A glycine sits among the valines on one face of a chromo shadow domain-containing protein from Steinernema hermaphroditum. Having no side chain, it leaves a low spot in a largely hydrophobic set of strands, and this surface is the site for our nanobody.

The target sequence, which may be one domain of the protein: MVDPSEYGVANGQILEEIVGVSGVTGELVAVVKYRSGVIEAVPTEVVRVYYPIELIAFYENHLRVAPPQAPEAPEAPAA

The starting nanobody: DVQLQASGGGSVQAGGSLRLSCVASQNISSFVLVGWYRQVPGSQRERVALIWEERAIYAGSVEGRFTISRDNAKNSIYLQMNNLKPEDSAVYYCRAEGARGYWGQGTQVTVSS

Modelled complex:
């Protein structure tokens, strides 16, 4: 349960870049940089509400896609 | 509830060094973004250094002089501050962010010319 009002995306900050996405908390959290220079950890469930295209672009740029063989799954756990 | 305890502040002359420590009450390996901020009276807290995974991100004014690190086994985040300048004087706060963010209490750093 995440209150988006705690994050810069809901408080007028303009996304400059998604630095990375991590699952170490048990949920996906993005590290984002705003045009103001502020850097923040924001759950992807919030990011996808405010910046869905940018989040999709981040994922596309960080996928490993191989013809006929997929790379080893980055999240080693079975599913 | 996560508690962060910052320590290591003090008074030094310009050109000196200090090492700040921040100990978390829970495993810091479960946080996404950890780091240090600083604040002078009348200003907003500003980023000094952040680390996530193995990447460190520094404010331009401290790059090359400060080094952030963490030790997951000790639940600790460190800031090695070298070649200190009077403009580095501030209250320094550690922060740990995951699904939620937590602040430590501040530790004062005072650099005399």
């Amino acid at each position: 349960m995440v209150d988006p009002s705690e994050y810069g995306v809901a408080n007028g900050q303009i996304l400059e870049e998604i630095v990375g996405v991590s699952g170490v908390t048990g949920e996906l959290v993005a590290v984002v940089k705003y045009r103001s220079g502020v850097i923040e950890a924001v759950p992807t469930e919030v990011v996808r509400v405010y910046y869905p295209i940018e989040l999709i672009a981040f994922y596309e740029n960080h996928l490993r896609v191989a013809p006929p063989q997929a790379p080893e799954a980055p999240e080693a756990p079975a599913a | 509830d996560v508690q962060l305890q910052a320590s290591g502040g003090g008074s030094v002359q310009a050109g000196g060094s200090l090492r700040l420590s921040c100990v978390a009450s829970q495993n810091i390996s479960s946080f996404v973004l950890v780091g240090w901020y600083r604040q002078v009276p009348g200003s907003q807290r500003e980023r000094v250094a952040l680390i996530w995974e193995e990447r460190a991100i520094y404010a331009g004014s401290v790059e090359g002089r400060f080094t952030i690190s963490r030790d997951n086994a000790k639940n600790s985040i460190y800031l090695q501050m070298n070649n200190l300048k009077p403009e580095d004087s501030a209250v320094y706060y550690c922060r740990a962010e995951g699904a939620r963010g937590y602040w430590g209490q501040g530790t004062q750093v005072t650099v005399s010319s």

Every structure and binding outcome here comes from a computational prediction, and none is measured. Numbering runs sequentially along each chain and follows no antibody scheme. Residues belong to the binder unless marked as the target's.

At the start, W52 in CDR2 covers that glycine, target G20, along with target V19, V21, S22 and V31. R47, L50 and I57 gather around target I39. In CDR1, V32 rests on target S22 and V29, and L33 on target V31, E40 and A41. From CDR3, E97 hydrogen-bonds to the backbone of target A41, while A99 reaches target Y7 and E27. Each variant is made from, and compared with, the best design so far, called the reference.

Q: What does S29→R/G98→L do to the starting design?

A: Predicted binding is greatly reduced. In the reference, S29 grazes target V24, and G98 lies lightly against target T25, V29 and A41. The variant cannot be placed reliably on the target. Leucine may crowd the interface or restrict a loop that needs glycine's flexibility, but its effect cannot be separated from the arginine's.

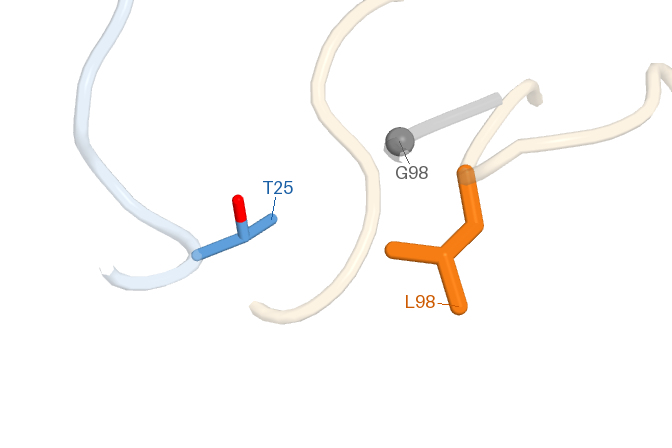
G98→L near target T25, with the old side chain in gray, the new one in orange and the target in blue. Dashes in these pictures mark polar contacts in a single prediction; the text counts only contacts that most of the models share.

Q: How does S30→N fare?

A: Predicted binding is essentially unchanged, and the starting design remains the reference. Serine and asparagine are both small and polar, and each only brushes the target loop at V24 and T25.

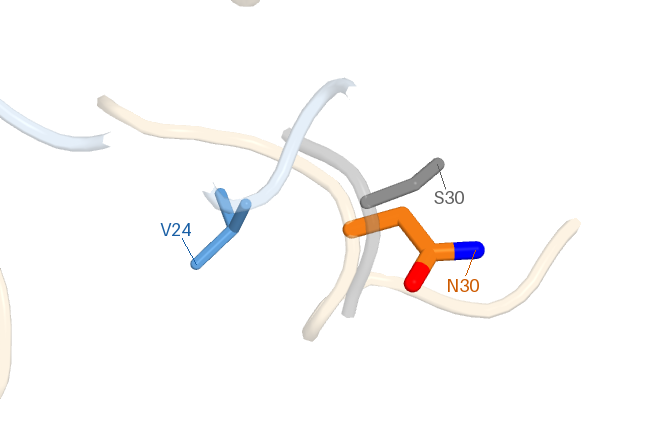
S30→N beside target V24.

Q: What happens with W52→F?

A: This variant is predicted to bind more tightly and becomes the reference. Phenylalanine keeps the packing against target V19, G20 and V31 while giving up target V21 and S22. Its smaller, wholly nonpolar ring may settle more comfortably over the glycine, suggesting that fit matters more here than reach.

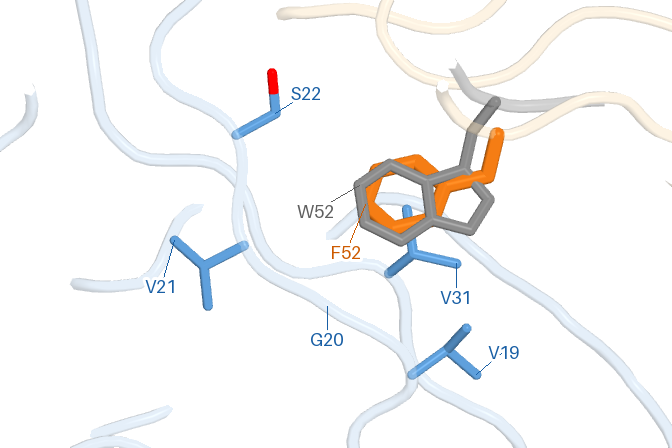
W52→F against target V19, G20, V21, S22 and V31.

Q: What about S29→W/I57→T?

A: The pair is predicted to be harmful and is dropped. Tryptophan skims target V24 just as serine does, and threonine, like I57 in this reference, makes only glancing contact with target I39. L33 even gains packing on target I39, so the contacts do not explain the loss.

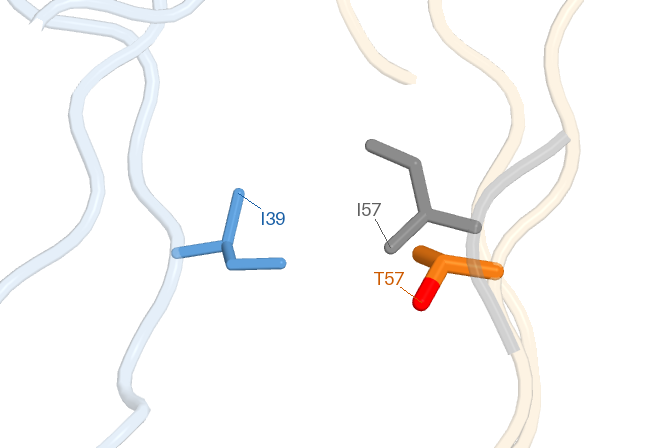
I57→T next to target I39.

Q: What comes of S30→P/L33→W, both in CDR1?

A: The variant is predicted to bind far worse. S30 sits at the fringe, by target V24 and T25, whereas L33 presses on target V31 and E40. No dependable arrangement of the complex emerges after the change. Tryptophan could be too bulky for that spot, or proline could distort the loop.

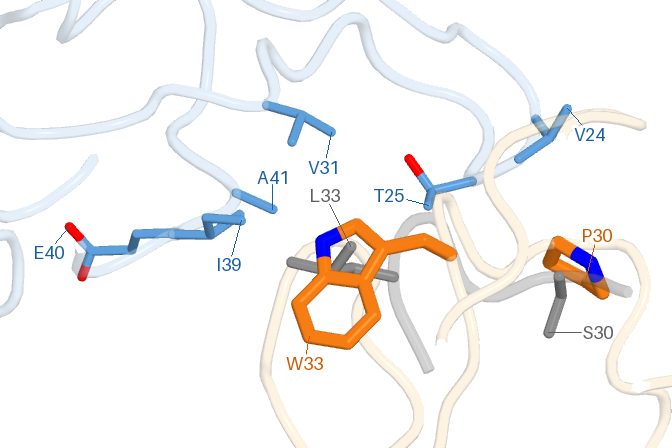
L33→W and S30→P with target V24, T25, V31, I39, E40 and A41.

Q: How does the design respond to R55→V?

A: Predicted binding is reduced, so arginine stays. In the reference, R55 hydrogen-bonds to the backbone of target V19, while valine makes no lasting contact with the target. A short side chain with no hydrogen-bond donor probably cannot replace that link, however hydrophobic the neighborhood.

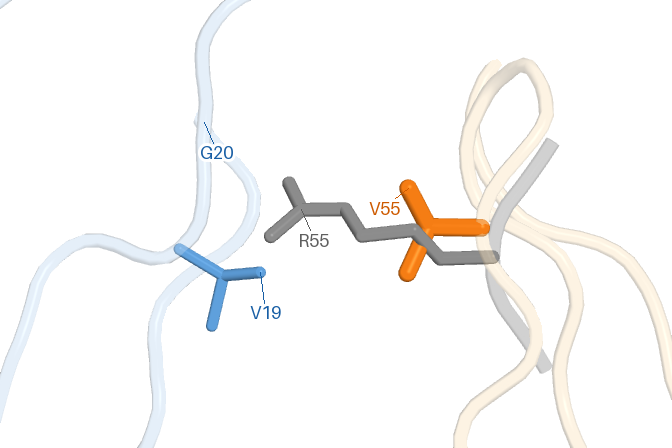
R55→V near target V19 and G20.

Q: What is the effect of S29→A/L50→H?

A: This variant is predicted to bind much more weakly. Alanine keeps serine's faint touch on target V24, but histidine loses the packing that L50 makes on target I39. L33 picks up contact with that isoleucine without rescuing the design. A polar ring in place of a hydrophobic partner is the likelier cause, though the pair does not isolate it.

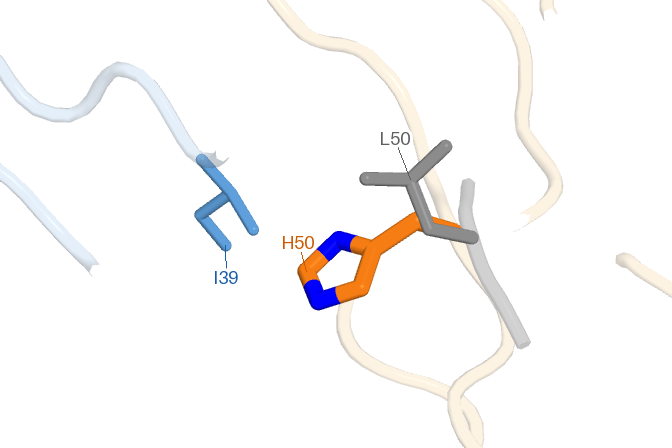
L50→H beside target I39.

Q: And S29→P/L33→I?

A: Predicted binding is sharply reduced. S29's light contact with target V24 and L33's packing on target V31 and E40 give way to a complex too uncertain to interpret. Proline restricts the backbone and isoleucine branches close to it, so either might reshape CDR1.

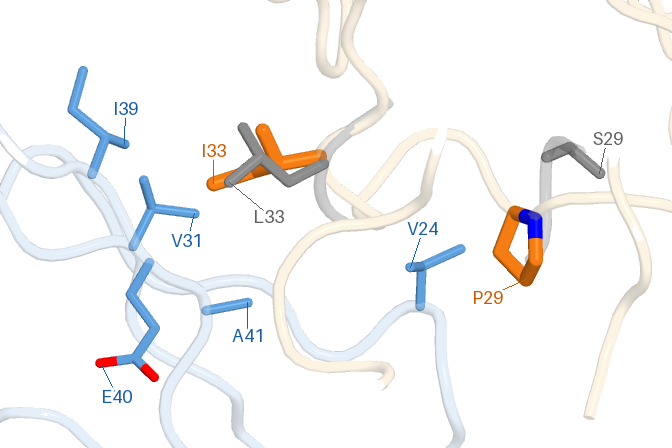
L33→I and S29→P, overlaid on the reference's pose, with target V24, V31, I39, E40 and A41.

Q: What if two leucines become their isomer, in L33→I/L50→I?

A: The variant is predicted to bind worse, and both leucines stay. Position 33 keeps target V31 and trades target E40 for A41, while position 50 still rests on target I39. Such similar contacts offer little explanation, although moving the branch point may make the packing less snug.

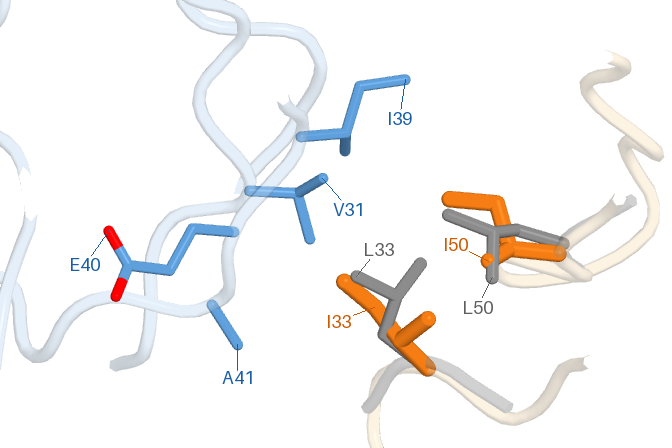
L33→I and L50→I with target V31, I39, E40 and A41.

Q: Where does L50→I/F52→L lead?

A: It is predicted to be very harmful. The reference has L50 on target I39 and F52 on target V19, G20 and V31, but the variant finds no convincing position. Since I50 still reaches target I39 in the previous variant, suspicion falls on losing the flat ring over the glycine, perhaps compounded by the neighboring mutation.

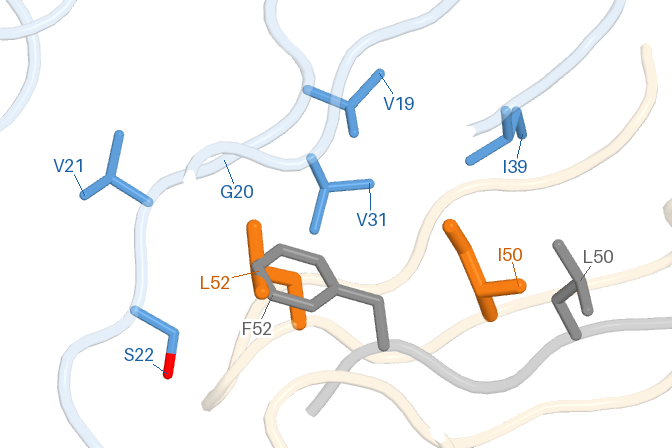
F52→L and L50→I with target V19, G20, V21, S22, V31 and I39.

Q: How does S30→N/L33→F turn out?

A: Predicted binding is improved, and both mutations join F52 in the reference. N30 stays at the margin by target V24 and T25. F33 packs against target V31 but lacks leucine's contact with target E40. V32 also lets go of target S22, and E97 loses its hydrogen bond to target A41.

A shorter list of contacts does not account for the gain. Because S30→N alone makes no clear difference in the starting design, a good fit of the new ring on target V31 is a reasonable guess.

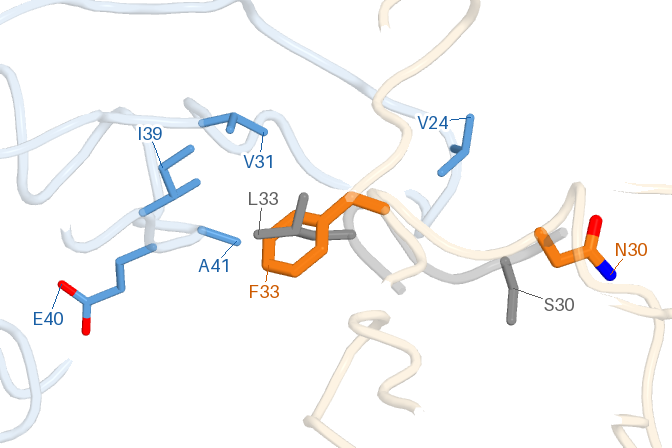
L33→F and S30→N with target V24, V31, I39, E40 and A41.

Q: What does N30→R/F52→W do?

A: The variant is predicted to bind far more weakly. N30 brushes target V24 and T25, and F52 covers target V19, G20 and V31, but their replacements cannot be located with confidence. The result agrees with the earlier preference for phenylalanine at 52. Tryptophan does sit on the target in the starting design, however, so R30 or crowding with F33 may contribute.

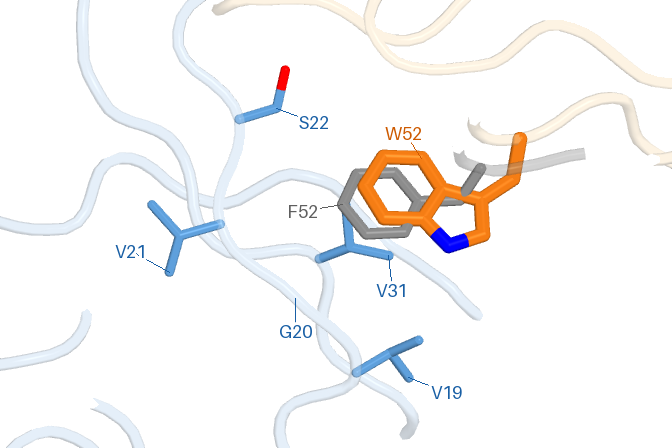
F52→W with target V19, G20, V21, S22 and V31.

Q: What is the verdict on F33→W/R55→F?

A: Predicted binding is greatly reduced. In this reference F33 leans on target V31 and R55 on target V19, while the variant has no trustworthy binding geometry. Both variants containing W33 end this way, which hints at a size limit. Each carries a second mutation, though, and replacing R55 is already predicted to be harmful in the case of valine.

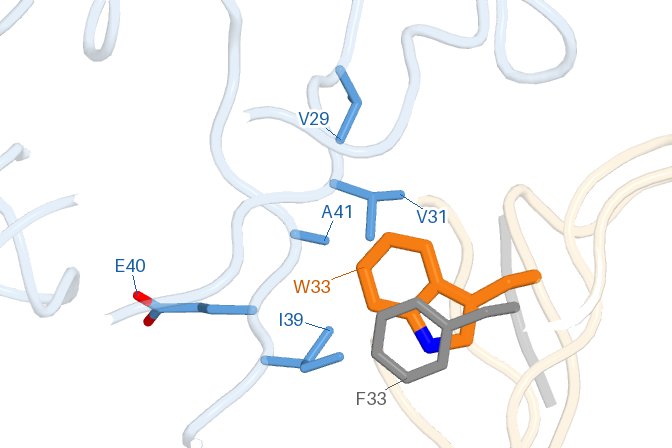
F33→W with target V29, V31, I39, E40 and A41.

Q: What happens with S29→L/G101→S?

A: The pair is predicted to be helpful, and both mutations enter the reference. Leucine only grazes target V24, as serine does, and position 101 in CDR3 has no persistent target contact before or after. These contacts leave the gain unexplained. An indirect effect on loop shape is possible, and neither mutation can take the credit alone.

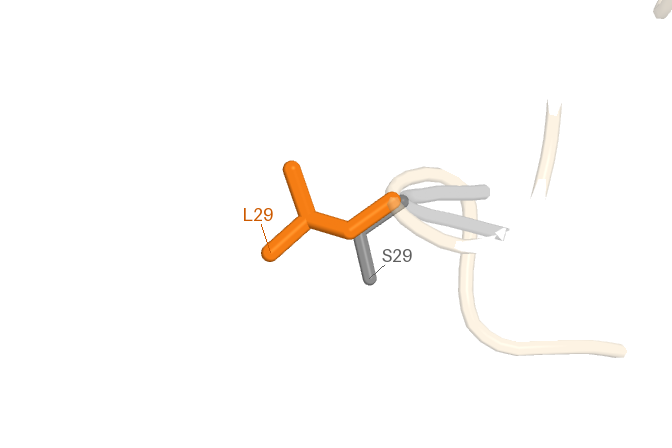
S29→L, with no target residue close enough to be drawn.

Q: How does R55→K/I57→L compare?

A: Predicted binding is about unchanged, so the reference keeps R55 and I57. Lysine preserves the hydrogen bond to the backbone of target V19, and leucine keeps isoleucine's packing on target I39 while adding target V19. The pair seems to conserve what is useful: a long hydrogen-bond donor and an aliphatic side chain.

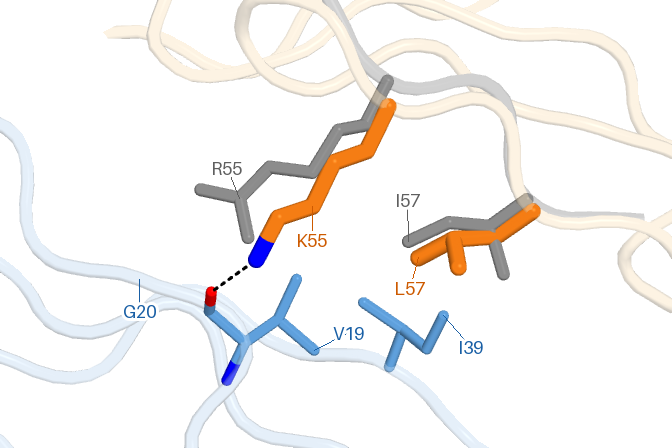
I57→L and R55→K with target V19, G20 and I39.

Q: What about F52→T on its own?

A: It is predicted to bind worse and is set aside. F52 now spans target V19, G20, S22 and V31, of which threonine retains only V31. E54 moves onto target G20, and R55 exchanges its hydrogen bond to target V19 for a salt bridge with target E17. These adjustments apparently cannot make up for the ring's broad, flat surface.

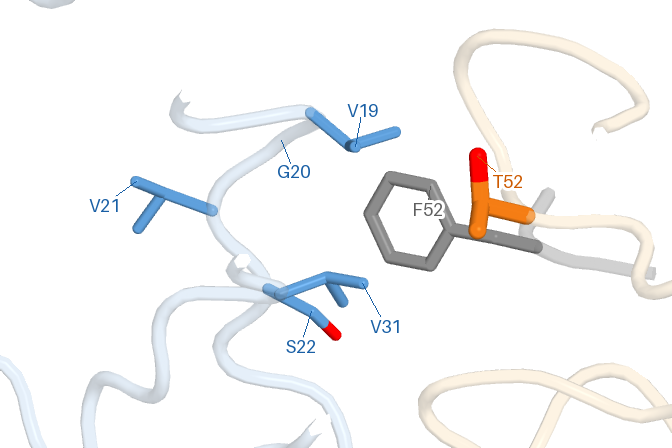
F52→T with target V19, G20, V21, S22 and V31.

Q: What does G98→R bring?

A: Predicted binding is reduced, so glycine stays. Arginine makes the same marginal contact with target T25, and R55 gains a salt bridge to target E17, so the contacts show no obvious cause. Both variants that replace G98 fare worse, consistent with CDR3 needing a small or flexible residue here.

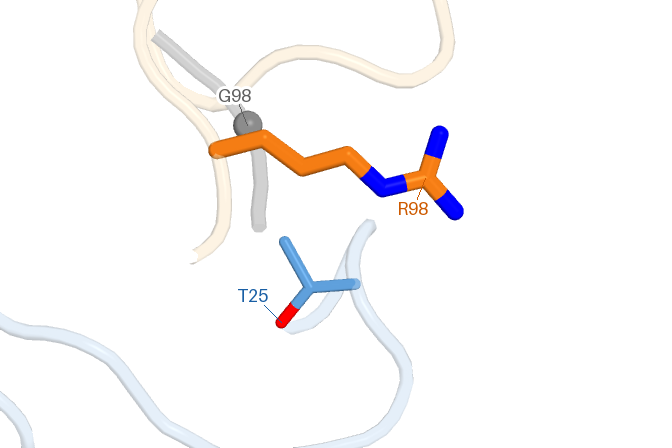
G98→R near target T25.

The best design overall carries S29→L/S30→N/L33→F/W52→F/G101→S. It is predicted to bind far better than the starting nanobody, and its interface is modelled with confidence.

Its sequence: DVQLQASGGGSVQAGGSLRLSCVASQNILNFVFVGWYRQVPGSQRERVALIFEERAIYAGSVEGRFTISRDNAKNSIYLQMNNLKPEDSAVYYCRAEGARSYWGQGTQVTVSS

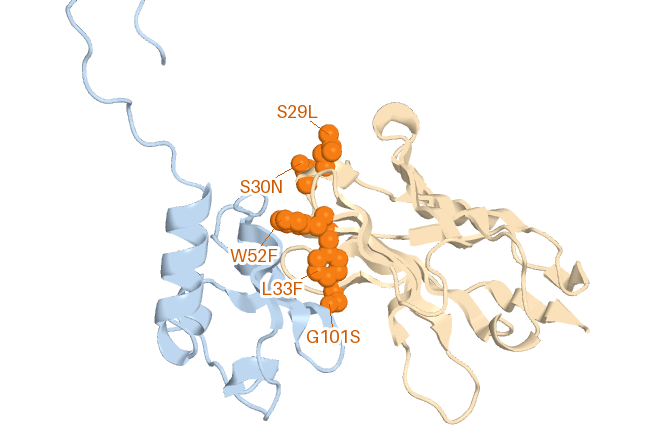
The whole final complex, with the target in pale blue, the binder in pale orange and the side chains that differ from the start as orange spheres.

For this target, the predictions favor a hydrophobic center built on two medium-sized aromatic rings. Phenylalanine at 52 covers target G20 and the nearby V19, S22 and V31, and single mutations place it ahead of both tryptophan and threonine. Phenylalanine at 33 meets target V31, with support that comes from a paired change. Aliphatic side chains complete the patch, with V32 on target V29 and L50 and I57 on target I39.

Around that center, the predictions favor a long donor at 55, arginine or probably lysine, to reach the backbone of target V19. In the final model, R47 hydrogen-bonds to the backbone of target G37 and lies against target I39, despite the nearby like charge of target K33, and E97 rests on target A41. No variant tests either binder position. L29, N30 and S101 come with predicted gains but make little or no direct contact.

The predictions argue against removing the ring at 52, putting valine at 55 or adding bulk at G98. On the less direct evidence of paired mutations, they also discourage tryptophan or isoleucine at 33, histidine or isoleucine at 50, and proline at 29 or 30.